The target is a DUF3221 domain-containing protein from Clostridia.

Target sequence: MKKRFSIMLYLLLTVTLMACNASASENSSPNDAPGIIGYVMEKEDDRILVIDPEAQDFSETGGVSEYYNAIWFNNAPKDIGIGEKVKVWYDYTRDSYPAQSEVMYIEVIPSQKPEGVNLTEGEALYKALTSQLLNTDSIIVVKTIEYKKETDKWDIKLKEIWSDILHDVEVDDR

Starting nanobody, numbered sequentially along the chain: DVQLQESGGGLVQAGGSLRLSCAASGSISSLVQVGWWRQAPGKEREFVARILGNGETTLADSVKGRFTISIDSAENTLALQMNRLKPEDTAVYYCFAFNGRDYWGQGTQVTVSS

Co-folded model of the target and the binder:
């Protein structure tokens, strides 16, 4: 009798996950960990490109030595903008790079702002990503976002995913 | 999921040529990495060649100048052209793809006779 209850409980868990997939955009946070945590690097209508800035090394199992998880999400809320850091829950990805998926649930991680600083981290990143000084068509990932008291500017380092090219962008704190 | 299917293996005399092909269920040119690995009997699997998503290719030193790796976008296939084959090239050749996780084909046998 306990074996049949365990199977039933296992099946109920799988059904609830499928039901959450069918009922996209629930208003409450899921209990499990998000599928990706990263910055919104690009936006097209209601699609957002989220890139995890943490490199992963898969070279021991045949992959690349510097992998960045990057996913285009459909069904993003329109008020989610470039430069925001997000947690995204999703049920599947389609194999491409960047991968493709749909938002099941999304949460904005509030930007931090040091005392006496005008911009948030997200606002500084937005200005860097939209700056005319940033001249690249490549997919880029955040390496660092730093406020410098000495200059009253943000120093933002971006890396092209497919090369060792770095872009250093200075943003005024205004 | 990416499914990979190799073809083109067989028996060939030393000094000969063989062309391996790998069909994929998804767009092969849109993945982070595609490539070939091989495993000789009693040995560990070893790297042969790869193409990254930006088109950059890498070949193992043991096959440089003899093997060429390419993608046929129209046919959605990965190819390995193997020239001037040696008995030490005898192995099962595996198509490989990577896009955040590993995908492997079932392998195709290449046997180079002396």
């Amino acid at each position: 009798m306990k074996k049949r209850f365990s199977i039933m409980l296992y099946l109920l868990l799988t059904v609830t996950l499928m039901a959450c997939n069918a009922s996209a955009s629930e208003n409450s946070s899921p209990n499990d960990a998000p599928g990706i945590i990263g910055y919104v690097m690009e936006k097209e209508d209601d699609r957002i490109l989220v890139i995890d800035p943490e490199a992963q090394d898969f070279s021991e199992t045949g992959g690349v030595s510097e992998y960045y998880n990057a996913i285009w999400f459909n069904n993003a809320p329109k008020d989610i903008g470039i430069g925001e850091k997000v947690k995204v829950w999703y049920d599947y990805t389609r194999d491409s790079y960047p991968a493709q998926s749909e938002v099941m649930y999304i949460e904005v991680i509030p930007s931090q702002k040091p005392e006496g600083v005008n911009l948030t981290e997200g606002e500084a990143l937005y200005k860097a990503l939209t700056s005319q000084l940033l001249n690249t068509d490549s997919i880029i990932v955040v390496k660092t976002i730093e406020y410098k008291k000495e200059t009253d500017k943000w120093d933002i380092k971006l890396k092209e995913i497919w090369s060792d090219i770095l872009h250093d962008v200075e943003v005024d704190d205004r | 999921d990416v499914q990979l299917q190799e073809s083109g293996g067989g028996l060939v005399q030393a000094g000969g040529s063989l062309r391996l092909s790998c069909a994929a269920s998804g767009s092969i040119s849109s993945l982070v990495q595609v490539g070939w690995w091989r495993q000789a009997p009693g040995k560990e699997r070893e790297f042969v060649a790869r193409i990254l998503g930006n088109g950059e290719t890498t070949l193992a030193d043991s096959v440089k100048g003899r093997f060429t790796i390419s993608i046929d976008s129209a046919e959605n296939t990965l190819a390995l052209q193997m020239n001037r084959l040696k008995p030490e090239d005898t192995a099962v050749y595996y198509c490989f793809a990577f896009n955040g996780r590993d995908y492997w084909g079932q392998g195709t046998q290449v046997t180079v006779s002396s």

Every structure and outcome here is a model's prediction, not a laboratory measurement.

S30G + Q33M + L52M + G100I greatly weakens predicted binding. In the starting design, binder S30 shares a backbone hydrogen bond with target Y97, and binder Q33 hydrogen-bonds to the backbone of target G62, while L52 and G100 only graze the target. The variant cannot be placed reliably, and no single edit can be blamed.

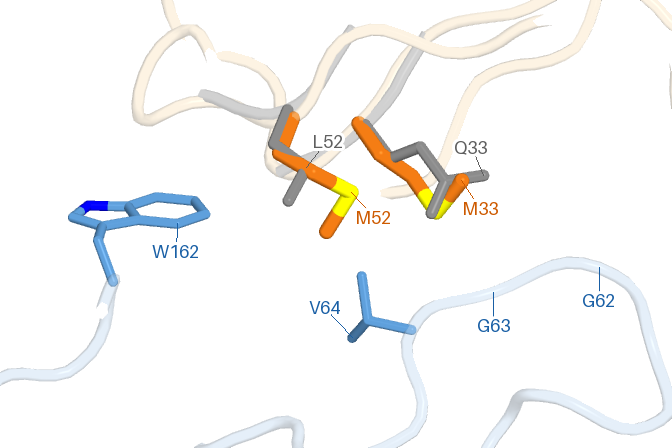
Q33M and L52M overlaid on the earlier pose near target G62, G63, V64 and W162, with old side chains gray, new ones orange and target residues blue. Only one of the repeated predictions is pictured each time, with dashes for its possible hydrogen bonds; the text goes by what most predictions agree on, which may be fewer bonds.

The F98I variant's predicted affinity decreases sharply. Binder F98, in CDR3, lies against target F58, G63, V64 and Y67, and with isoleucine no dependable pose remains. A smaller, branched side chain probably cannot cover this partly aromatic patch as a flat ring does.

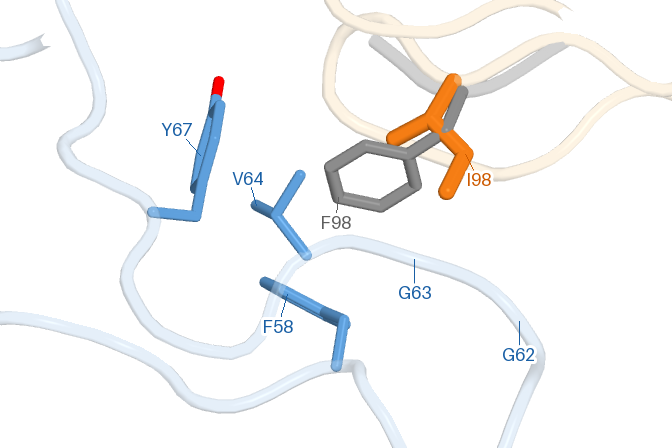
F98I overlaid on the earlier pose, with target F58, G62, G63, V64 and Y67.

For modelled binding, L31F is very harmful. Binder L31, in CDR1, rests against target D95, and the variant's placement is uncertain. The ring may be too bulky or rigid for the space leucine fills.

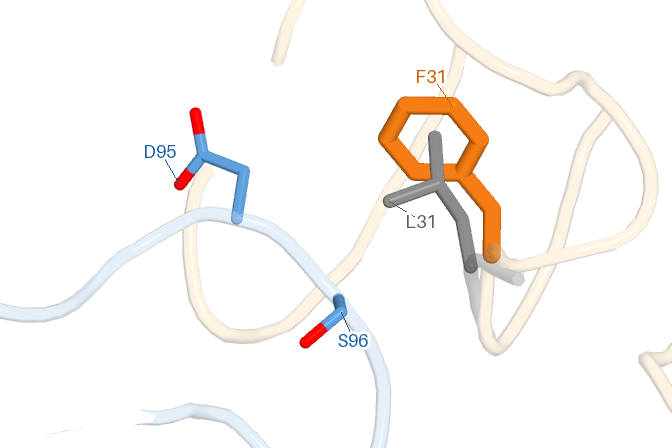
L31F beside target D95 and S96.

Per the model, L31N + L52I + D102N + Y103S probably impairs recognition of the target severely. The edits replace binder L31 and Y103, which respectively pack against and hydrogen-bond to target D95, and binder D102, which hydrogen-bonds to target T61. With no trustworthy pose, the four effects cannot be separated.

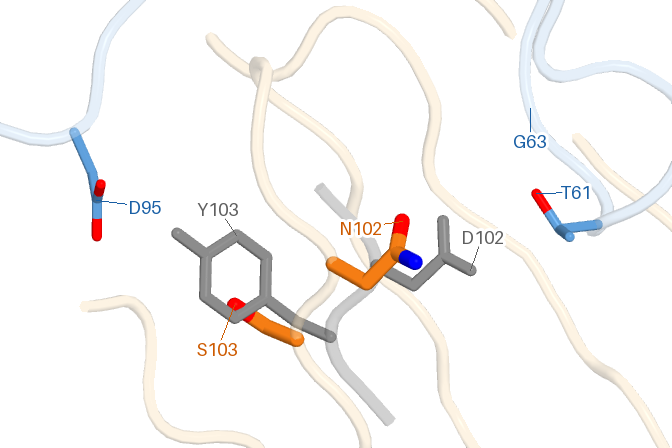
D102N and Y103S with target T61, G63 and D95.

Set against the running best, the L31K variant is predicted to bind far more weakly. Lysine might seem a natural partner for target D95, but no convincing complex forms. Together with L31F, this suggests that leucine's compact, nonpolar shape matters more here than an opposite charge.

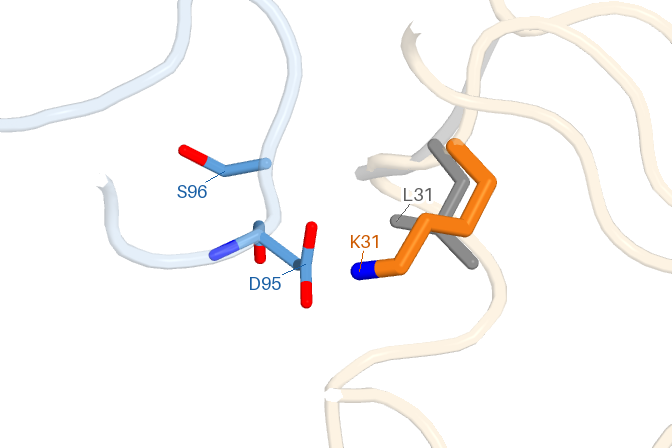
L31K overlaid on the earlier pose, near target D95 and S96.

For F98L, the prediction is much worse binding. Leucine keeps the position hydrophobic, yet the model again settles on no pose. The patch around target F58 and Y67 appears to need the breadth or aromaticity of phenylalanine.

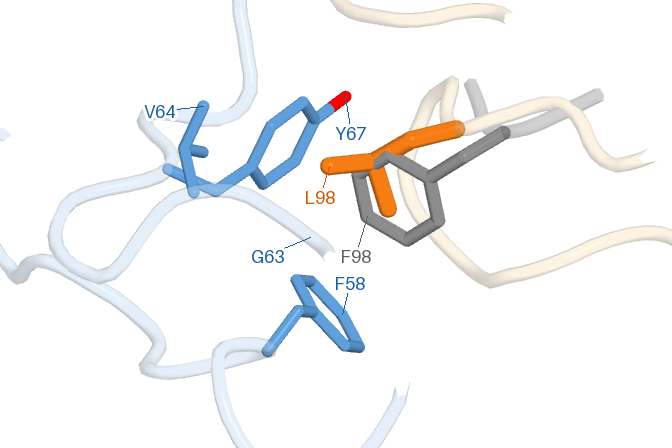
F98L with target F58, G63, V64 and Y67.

S30M + Q33L + G53R + N54M greatly strengthens predicted binding and becomes the running best. In CDR2, binder G53 only brushes target W162, whereas R53 lies against it and hydrogen-bonds to the backbone of target Y97. Arginine suits such a site, being long enough to pack on a ring while donating hydrogen bonds. Binder M54 keeps the contact with target W162, and binder M30 keeps those with target S96 and Y97. Binder L33 gives up glutamine's contacts with target G62 and V64 to sit against G63, and binder D102 loses its hydrogen bond to target T61. The arginine is a plausible source of the gain, but no variant isolates it.

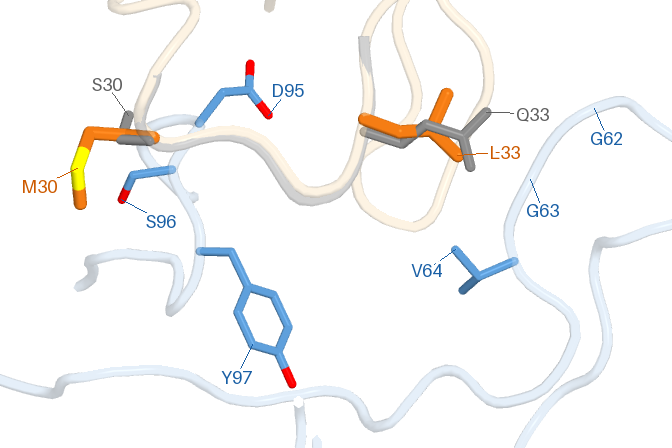
S30M and Q33L with target G62, G63, V64, D95, S96 and Y97.

The computed affinity of the L31F + L33I + F96W + Y103I variant falls steeply. The edits alter binder residues touching target G62, G63 and D95, and no reliable pose results. L31F has already proved damaging alone, though the other edits may contribute.

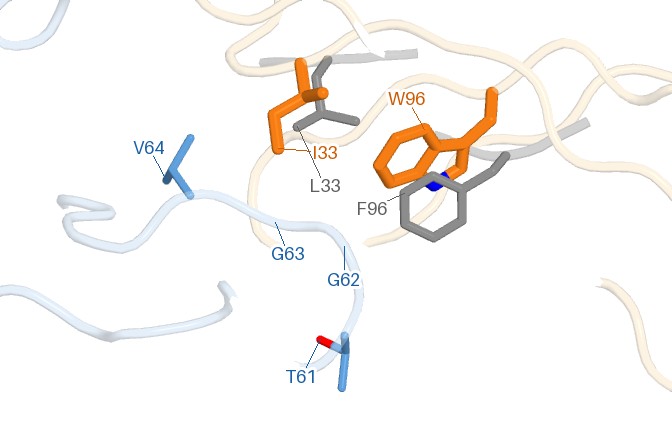
L33I and F96W with target T61, G62, G63 and V64.

N99M is very harmful to predicted binding. Binder N99, in CDR3, hydrogen-bonds to the backbone of target S96. Methionine packs against target S96 and Y97 but cannot make that bond, so the added packing seems a poor substitute for a polar partner to the backbone.

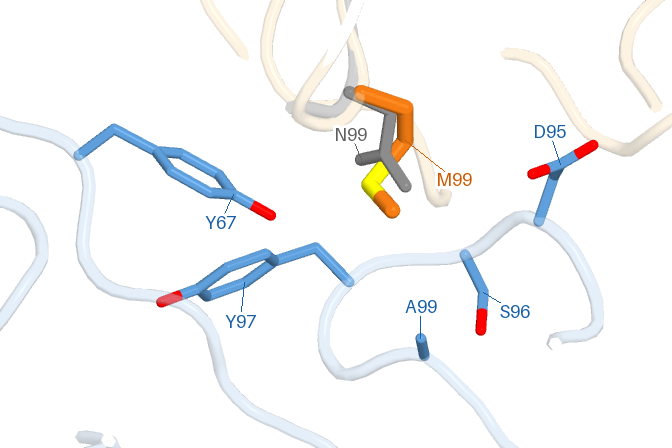
N99M with target Y67, D95, S96, Y97 and A99.

According to the model, F98A probably impairs recognition badly. In the running best, binder F98 still covers target F58, G63 and Y67. Alanine removes the ring and leaves the pose unresolved, in keeping with the isoleucine and leucine results.

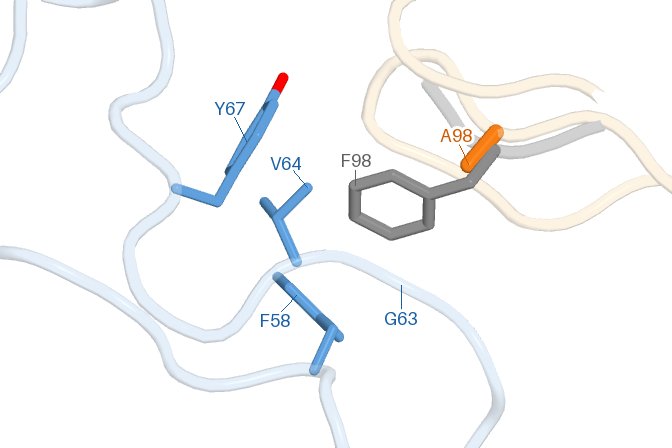
F98A overlaid on the earlier pose, with target F58, G63, V64 and Y67.

Compared with the running best, the Y103I variant is expected to bind tighter, and it is carried forward. Binder Y103, in CDR3, hydrogen-bonds to target D95, which isoleucine scarcely reaches. However, binder R101 now forms a salt bridge with target D95, binder D1 hydrogen-bonds to that residue's backbone, and binder N99 adds packing against target S96. Removing the tyrosine may free the aspartate for a charged partner. The result also shows that an edit from a losing combination can help on its own.

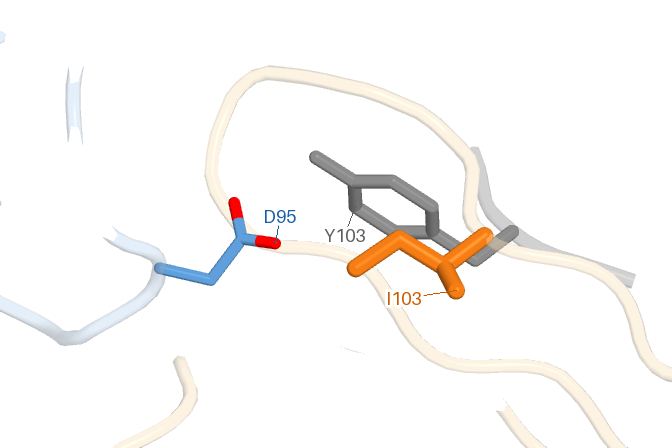
Y103I beside target D95.

In short, L33I likely means much worse binding. Binder L33, in CDR1, sits against target G63, but the variant adopts a different pose in which I33 meets target K127. Branching next to the backbone may fit the original site poorly, although the contacts do not establish why the binder moves.

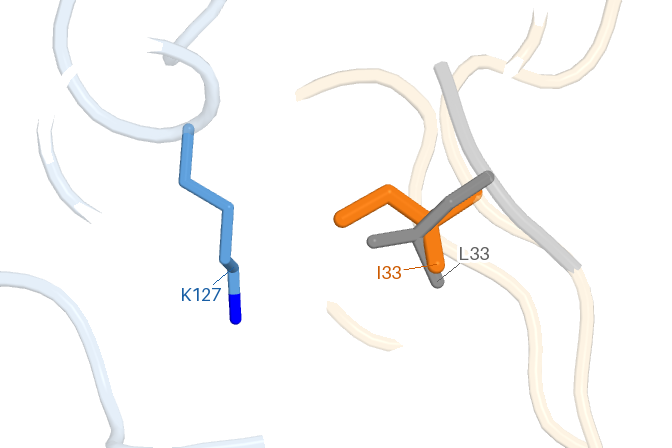
L33I near target K127, with the old binder overlaid on the new pose.

D102N strengthens predicted binding and joins the running best. Binder D102, in CDR3, has only marginal contact with target T61, whereas asparagine hydrogen-bonds to its backbone. The amide is nearly the same size as the carboxylate but is neutral and can donate a hydrogen bond, which may explain the gain.

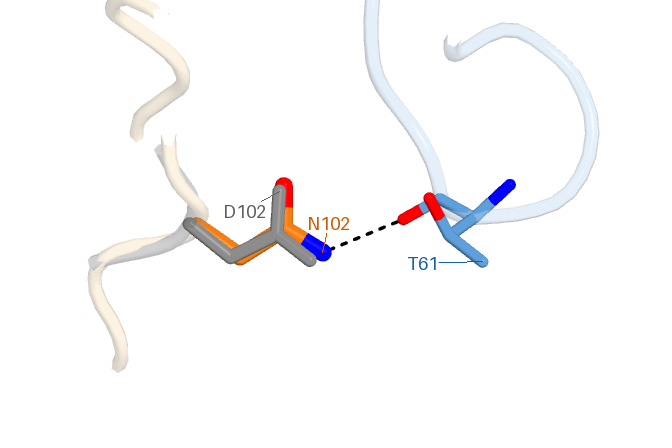
D102N beside target T61, with the old binder overlaid on the new pose.

For the V32I + L33D + R53Y + R101I variant, modelled affinity drops markedly. Binder V32 nestles among target V64, Y67, Y97 and W162, and isoleucine adds bulk there. The other edits put a charge where leucine meets target G63 and remove the arginines that engage target Y97 and D95. No credible pose emerges, and any of these changes could be responsible.

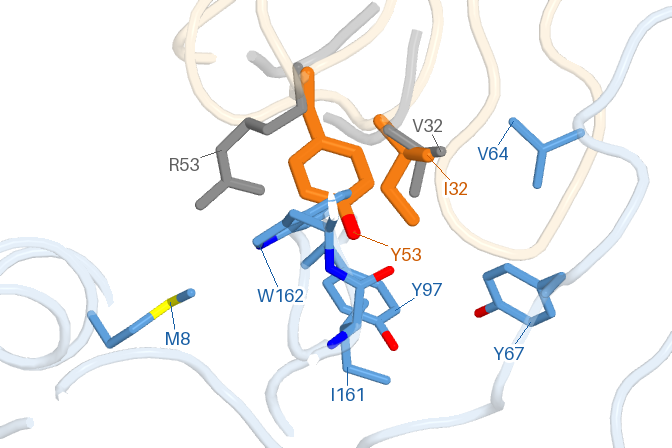
V32I and R53Y overlaid on the earlier pose, with target M8, V64, Y67, Y97, I161 and W162.

For predicted binding, L52M is essentially inconsequential, and the running best keeps leucine. Binder L52, in CDR2, skims target V64, while methionine packs against it. The closer contact brings no evident benefit, suggesting that this position is peripheral.

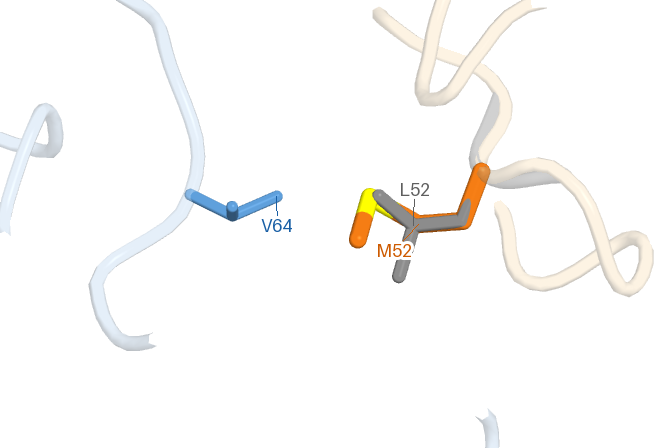
L52M beside target V64.

Per the model, V32L + F98M + N99R + G100E probably impairs recognition to a large degree. The edits enlarge binder V32, remove the ring of F98, replace the partner of the target S96 backbone and add a charge near target F58 and Y67. The complex has no dependable pose. Earlier single edits make binder positions 98 and 99 suspects, but the cause is not isolated.

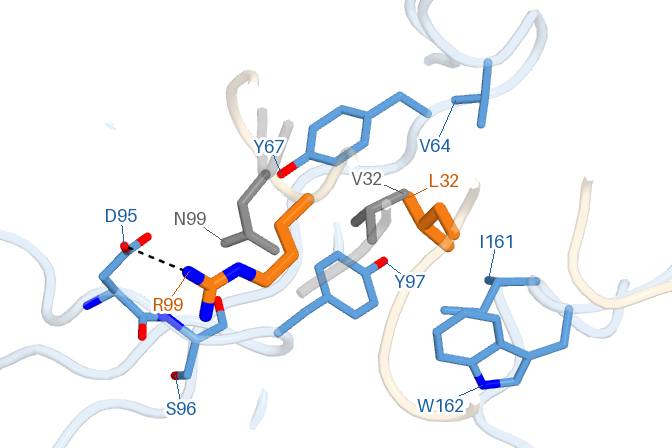
V32L and N99R with target V64, Y67, D95, S96, Y97, I161 and W162.

The best design overall carries S30M + Q33L + G53R + N54M + D102N + Y103I. It has a confidently modelled interface and is predicted to bind far better than the starting nanobody.

Final sequence: DVQLQESGGGLVQAGGSLRLSCAASGSISMLVLVGWWRQAPGKEREFVARILRMGETTLADSVKGRFTISIDSAENTLALQMNRLKPEDTAVYYCFAFNGRNIWGQGTQVTVSS

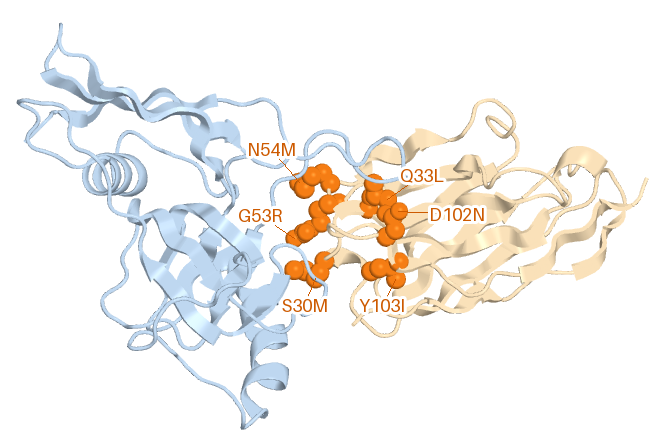
The final complex, with the target pale blue, the binder pale orange and side chains that differ from the start as orange spheres.

On this loop-built site, the predictions favor a binder that combines closely fitted nonpolar side chains with hydrogen bonds to the target's backbone. They favor phenylalanine at binder position 98, against target F58, G63 and Y67, and leucine at binder positions 31 and 33, against target D95 and G63. Binder V32 sits among target V64, Y67, Y97 and W162, and binder R53 and M54 also meet W162, although none of the three is tested alone. Asparagines are favored at binder positions 99 and 102, where they bond to the backbone of target S96 and T61. Isoleucine is preferred to tyrosine at binder position 103, apparently letting binder R101 pair with target D95, while binder position 52 accepts leucine or methionine.

The predictions argue against smaller aliphatic residues at binder position 98, phenylalanine or lysine at 31, isoleucine at 33 and methionine at 99. At these positions, even a chemically modest edit can cost much of the predicted binding.